Biochemist: The target is a helix-turn-helix DNA binding domain protein from unclassified Caudoviricetes.

Target sequence: MDTAMTDSDVQIQWHYDIDKPDLEPRQHSLRDESRTVSFTGVKLASISSGRDSRPRWTQIEIYRTSGGVFIASRVGVSTIVHTISCMSVSGKRLPGPESLRPDDIPMNKRTPCNICRPDIEAALRDDPQSLRLEVNRYWTAVAETAEKLYDKLHTMRRGEFTLSYLATTLLISAAENDAQIAGVVESHKLR

Starting minibinder: MKRIYIDKTGIIFIIEDDGGLTREELIKFLADLTDSSVSDIREIDEAELPSNSNDIIYISISKD

Backbone model:
């Protein structure tokens, strides 16, 4: 490509990160809402949208079990902290800091809500247990074929099932490590 | 409480839950997870497991 990427072009293009695959079979544990799904297999691809640059982002991963079944994981991550009275989360029951587990994003890496930021600074000093944490959203799907995996990665947007740029890039990345996915990428002309 | 299910493609699910879900609820969960109908999910006994099962998915139901 002869068009040199400017800093502004790079900033627009890099709002996602592709992580390394993990092609050694391992035990994996994924969440689907409140449930845990476990299997032995490999991680074919992983992508995230703006992980270190945004307070909310999406992580999507594709796995293949040792028996050849595909598993997709989508996690909606949020680092946002509110006060208990924040109007942007009115009517929601959000957990407090007492519910944090070692795997959770720690308080010092969370992002204050823009609406209640001044109150958060006071609460951190005076009453940290009054803070409320946005929760991650977890989705897992099992697909017996790469074509069904492709179908399951479509999401409803404005009344239409579409394959997002993030999911498209993920499938192309996974195709480097799986021949069935490579066939799907080719047959659907994904770029 | 351990229950074993198989779907129409032969995928085996071993579910351990703490007794909070009925068989119907577990079958509906598996049908949703696999994007299939409840009639495609069948409970099996441990003696019915294929000797060469290559694909077992373990599911643990959270107590939260």
């Amino acid at each position: 490509m002869d068009t040199a990427m400017t800093d502004s072009d790079v900033q627009i293009q890099w709002h996602y990160d592709i992580d390394k695959p993990d092609l050694e079979p391992r035990q994996h544990s994924l969440r689907d809402e409140s449930r845990t799904v476990s299997f032995t297999g490999v991680k074919l691809a992983s992508i995230s949208s703006g992980r270190d640059s945004r307070p909310r982002w999406t992580q999507i991963e594709i796995y293949r079990t040792s028996g050849g079944v595909f598993i997709a994981s989508r996690v909606g991550v949020s680092t946002i902290v509110h006060t208990i009275s924040c109007m942007s989360v009115s009517g929601k029951r959000l957990p407090g800091p007492e519910s944090l587990r070692p795997d959770d994003i720690p308080m010092n890496k969370r992002t204050p809500c823009n609406i209640c930021r001044p109150d958060i600074e006071a609460a951190l000093r005076d009453d940290p247990q009054s803070l409320r944490l946005e929760v991650n959203r977890y989705w897992t799907a099992v697909a017996e074929t790469a074509e069904k995996l492709y179908d399951k990665l479509h999401t409803m947007r404005r009344g239409e099932f579409t394959l997002s740029y993030l999911a498209t890039t993920l499938l192309i990345s996974a195709a480097e490590n799986d021949a069935q996915i490579a066939g799907v990428v080719e047959s659907h002309k994904l770029r | 409480m351990k229950r074993i299910y198989i779907d129409k493609t032969g995928i085996i699910f071993i579910i351990e839950d703490d007794g909070g879900l009925t068989r119907e609820e577990l079958i509906k969960f598996l049908a949703d997870l696999t994007d299939s109908s409840v009639s495609d999910i069948r409970e099996i006994d441990e003696a019915e497991l294929p000797s060469n099962s290559n694909d077992i998915i373990y599911i643990s139901i959270s107590k939260d």

Structural biologist: Every structure and outcome here is computed, with nothing measured in a lab.

Biochemist: The first step puts tyrosine in place of Phe29, in the first helix of a binder with no reliable docking position. Is weaker binding predicted?

Structural biologist: No, better binding is predicted. Tyr29 hydrogen-bonds to target Asp32 and rests against target Arg35, so the added hydroxyl probably helps fix the orientation. This becomes the template, our best design so far.

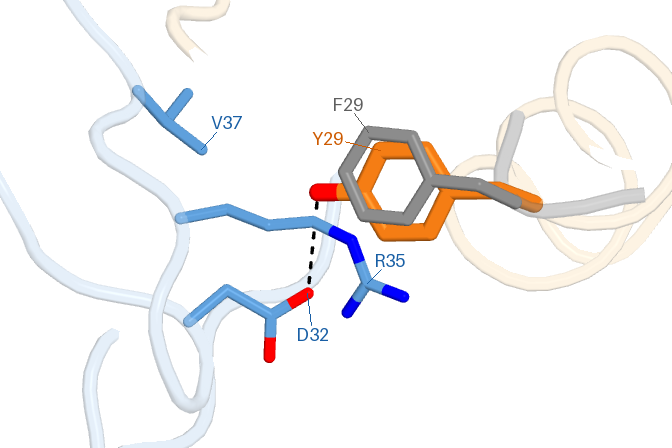
Tyrosine in place of binder Phe29 near target Asp32, Arg35 and Val37, with the old side chain gray, the new orange and target residues blue. Dashes in these pictures mark polar contacts in a single prediction; the text follows the consensus of the predictions, so the two can differ.

Biochemist: What does asparagine in place of that Tyr29 do to the strength of the complex?

Structural biologist: It weakens it, in the prediction. Asn29 hydrogen-bonds to target Arg35 but misses target Asp32, probably being too short, and binder Leu33 loses its backbone bond to target Val142. Tyrosine stays.

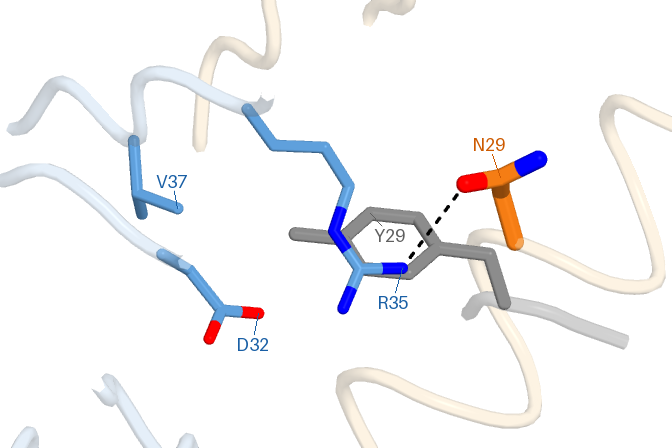
Asparagine in place of binder Tyr29, with target Asp32, Arg35 and Val37.

Biochemist: Will tryptophan in place of Tyr29 let the binder engage more strongly?

Structural biologist: No, predicted binding is far weaker, with no dependable placement on the target. The larger ring may fit poorly, so we keep the template.

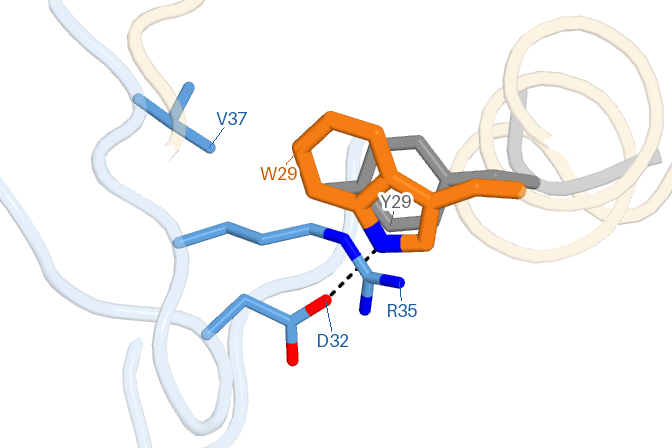
Tryptophan in place of binder Tyr29, with target Asp32, Arg35 and Val37.

Biochemist: Two binder loops now change: serine in place of Thr9, which lies against target Glu144, and proline in place of Leu21, which has no lasting target contact. What's the verdict?

Structural biologist: Favorable: stronger predicted binding, and both mutations are kept. Ser9 adds a hydrogen bond to Glu144, while Pro21 stays off the interface. That bond may help, but neither mutation can take sole credit.

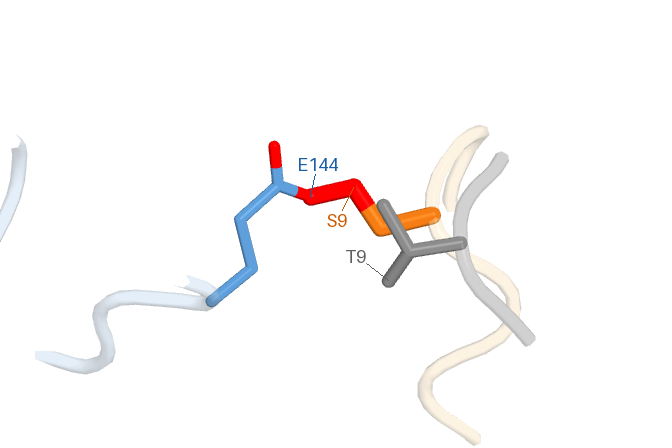
Serine in place of binder Thr9, with target Glu144.

Biochemist: Binder Tyr29 still contacts target Asp32 and Arg35. Does phenylalanine in its place improve complementarity?

Structural biologist: No, modelled binding worsens sharply. The ring still meets Arg35, but the bond to Asp32 is gone, suggesting that the hydroxyl matters. Tyrosine remains.

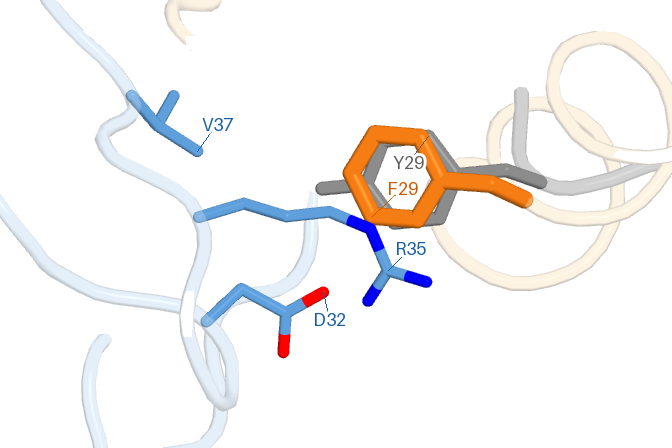
Phenylalanine in place of binder Tyr29, with target Asp32, Arg35 and Val37.

Biochemist: With histidine in place of Tyr29, do we lose predicted affinity?

Structural biologist: Yes, predicted affinity falls steeply and the docking becomes uncertain. Histidine can donate a hydrogen bond but presumably lacks tyrosine's reach. We drop it.

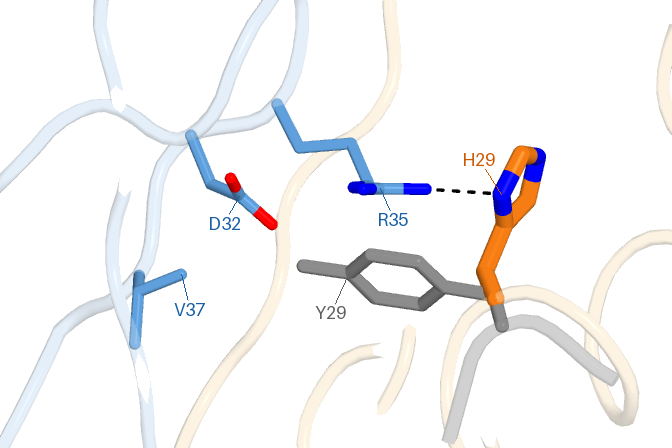
Histidine in place of binder Tyr29, with target Asp32, Arg35 and Val37.

Biochemist: Take phenylalanine in place of both Tyr29 and the binder's loop residue Asp55, which hydrogen-bonds to target Thr65 and lies against target Gly67. Is weaker binding expected?

Structural biologist: Yes, far weaker binding is expected, with no trustworthy arrangement, so neither is kept. Phe29 alone already does comparable harm, leaving the effect of Phe55 unknown.

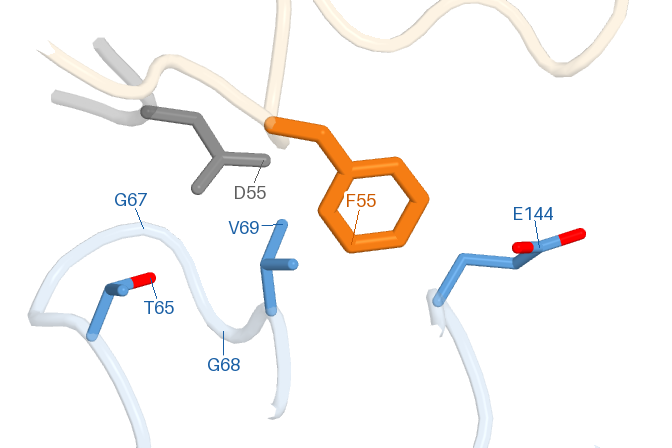
Phenylalanine in place of binder Asp55, with target Thr65, Gly67, Val69 and Glu144.

Biochemist: Next door in that loop, Asn54 has no persistent target contact. What does lysine in its place do to the complex?

Structural biologist: It is predicted to strengthen it, and Lys54 joins the template. It only grazes target Gly67, so the contacts don't explain the gain.

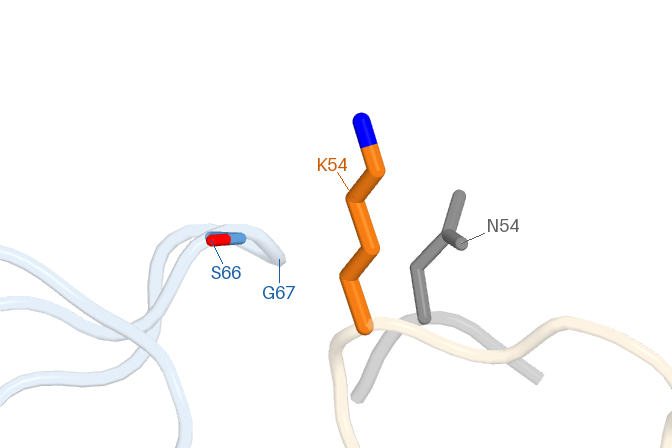
Lysine in place of binder Asn54, with target Ser66 and Gly67.

Biochemist: Now glutamine in place of Ser9, the partner of target Glu144, and isoleucine in place of Leu33. That helix residue sits against target Ala141 and Val142, bonding backbone to backbone with the latter. Will the binder engage more strongly?

Structural biologist: No, much less strongly in the model, and both are discarded. Gln9 touches Glu144 without the hydrogen bond, and Ile33 keeps Val142 but loses Ala141. Either the longer polar side chain or isoleucine's branching near the backbone could be responsible.

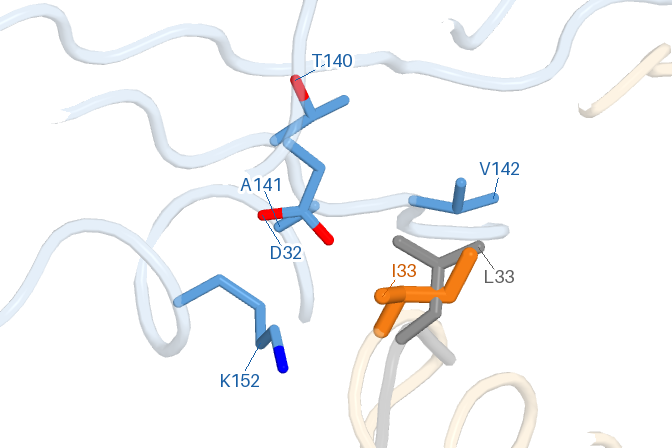
Isoleucine in place of binder Leu33, with target Thr140, Ala141, Val142 and Lys152.

Biochemist: The binder's own Asp32, in the helix, hydrogen-bonds through its backbone to target Lys152. What's the verdict on glutamate in its place?

Structural biologist: Indifferent: no real change in predicted binding. The bond persists, plausibly because it doesn't use the side chain. The template keeps aspartate.

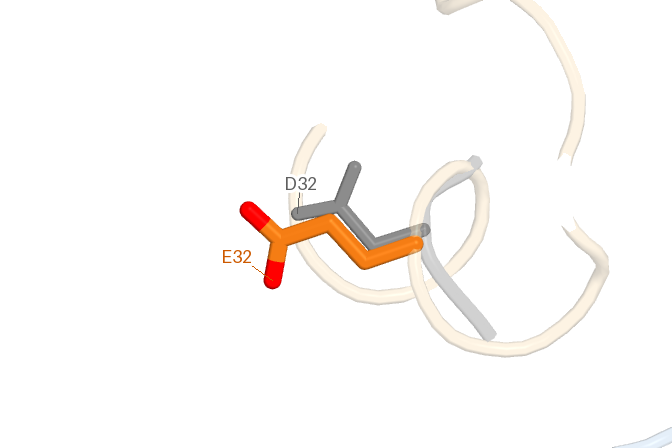
Glutamate in place of binder Asp32, with no target residue close enough to draw.

Biochemist: Binder Asp35, in a loop, leans on target Lys152. Does glycine in its place improve complementarity?

Structural biologist: Yes, computed binding improves, and Gly35 carries forward. It merely brushes Lys152, so the contacts offer no explanation. Glycine's flexibility might ease the turn out of the helix.

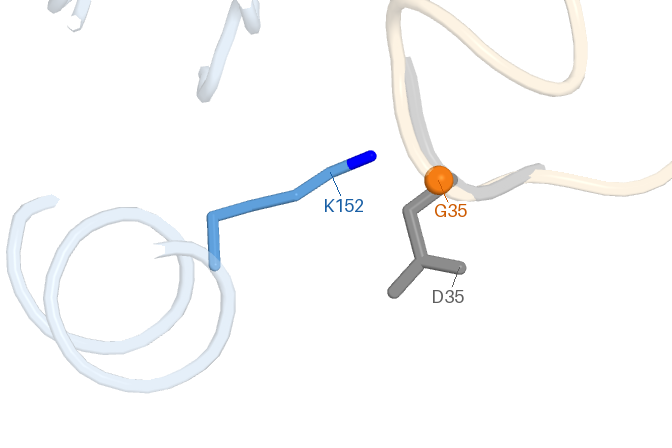
Glycine in place of binder Asp35, with target Lys152.

Biochemist: In this template Tyr29 hydrogen-bonds to target Asp32 and nestles against both it and target Arg35. With tryptophan in its place, do we lose computed affinity?

Structural biologist: Yes, predicted affinity drops heavily, so tyrosine stays. Yet Trp29 hydrogen-bonds to Asp32 and touches target Arg35 and Val37. The bond alone seems insufficient, and ring shape probably matters too.

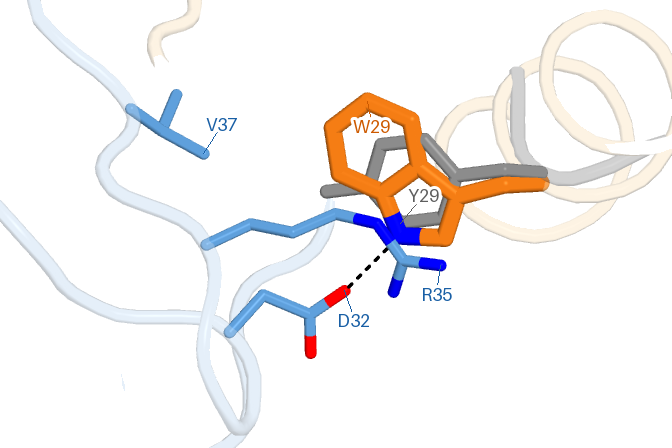
Tryptophan in place of binder Tyr29, with target Asp32, Arg35 and Val37.

Biochemist: Consider histidine in place of Tyr29 with glutamate in place of Leu33. The leucine covers target Thr140, Ala141 and Val142, and its backbone bonds to Val142 and target Lys152. Is this variant predicted to bind less well than the template?

Structural biologist: Yes, much weaker binding is predicted, and the template stands. Glu33 forms salt bridges with target Arg35 and Lys152 but leaves Thr140 and Ala141, while His29 holds no stable contact. Histidine alone is very costly in an earlier template, so glutamate's share is unclear.

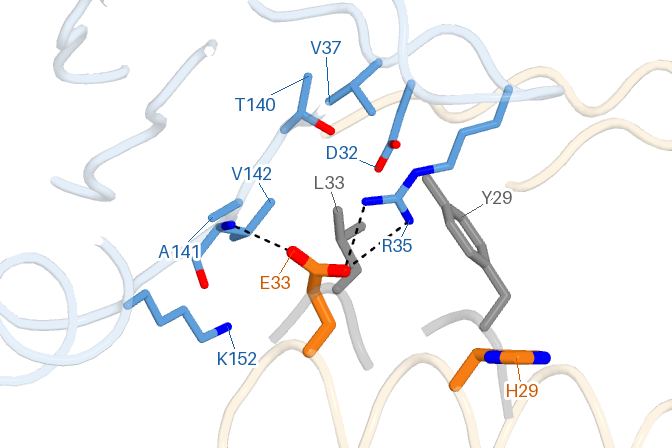
Glutamate in place of binder Leu33 and histidine in place of Tyr29, with target Asp32, Arg35, Val142 and Lys152.

Biochemist: Ile11, on the binder's second strand, rests on target Val69. What does valine in its place do to the complex?

Structural biologist: Nothing notable to its predicted strength. Val11 only skims target Val69 and Glu144, and binder Ser9 loses its hydrogen bond to Glu144, so these contacts may be dispensable. Isoleucine stays.

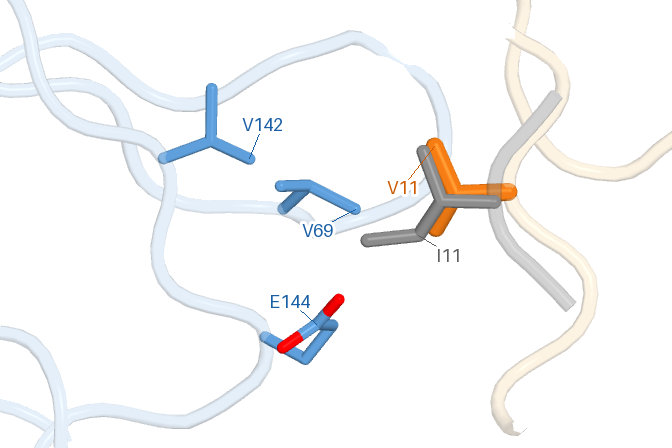
Valine in place of binder Ile11, with target Val69, Val142 and Glu144.

Biochemist: Ser60, on the binder's fourth strand, pairs its backbone with target Thr36. Will glutamine in its place give stronger engagement?

Structural biologist: No, about the same is predicted. The pairing survives, probably because it depends little on the side chain. We retain serine.

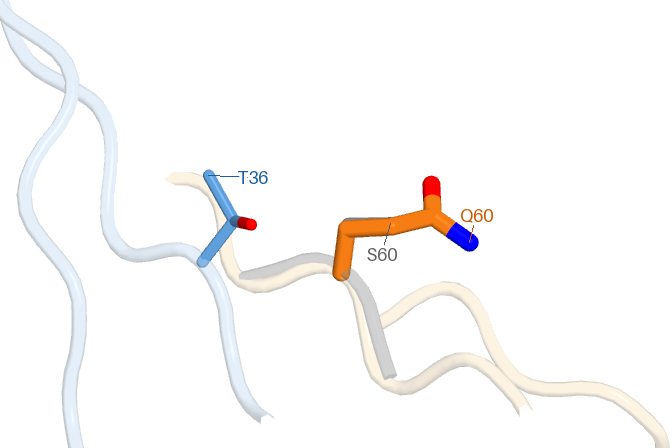
Glutamine in place of binder Ser60, with target Thr36.

Biochemist: What's the verdict on threonine in place of Asp7, a first-strand residue without consistent target contact, plus proline in place of Ser62, a loop residue just brushing target Ser34?

Structural biologist: Favorable: stronger binding is predicted, and both are kept. Pro62 settles against Ser34 and may stiffen the strand's exit, while Thr7 remains off the interface. Their contributions can't be separated.

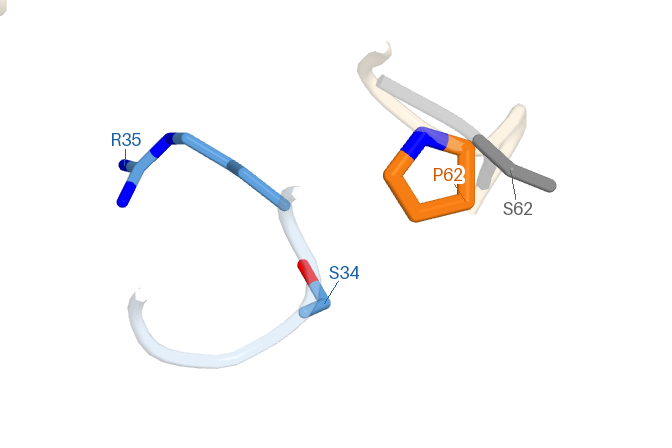
Proline in place of binder Ser62, with target Ser34 and Arg35.

Biochemist: Which design is best overall?

Structural biologist: This one, with a confidently modelled interface and far better predicted binding than the start: MKRIYITKSGIIFIIEDDGGPTREELIKYLADLTGSSVSDIREIDEAELPSNSKDIIYISIPKD

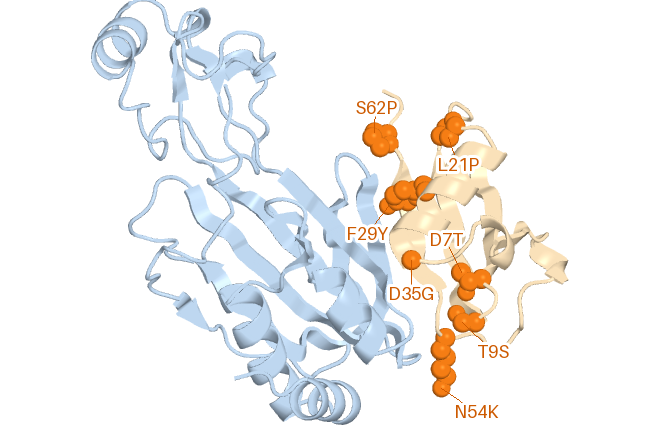
The final complex, target pale blue and binder pale orange, with side chains that differ from the start as orange spheres.

Biochemist: So what does this target want from a binder?

Structural biologist: Above all, the predictions favor tyrosine at binder position 29, bonding to target Asp32 and lying against target Arg35. Phenylalanine, histidine, tryptophan and asparagine are all to be avoided there.

The modelled interface also pairs the backbones of binder Tyr58 and Ser60 with target Ser38 and Thr36. Binder Phe13, Leu33, Thr34 and Ile57 give target Val142 a largely nonpolar cover, and binder Asp55 hydrogen-bonds to target Thr65 and Gly67, though none of these is varied alone.

In the binder's loops, the predictions favor lysine at 54 and glycine at 35. Ser9 with Pro21, and Thr7 with Pro62, are supported only as pairs, just as Gln9 with Ile33 is disfavored only as a pair. Binder positions 11, 32 and 60 each tolerate the one alternative tried.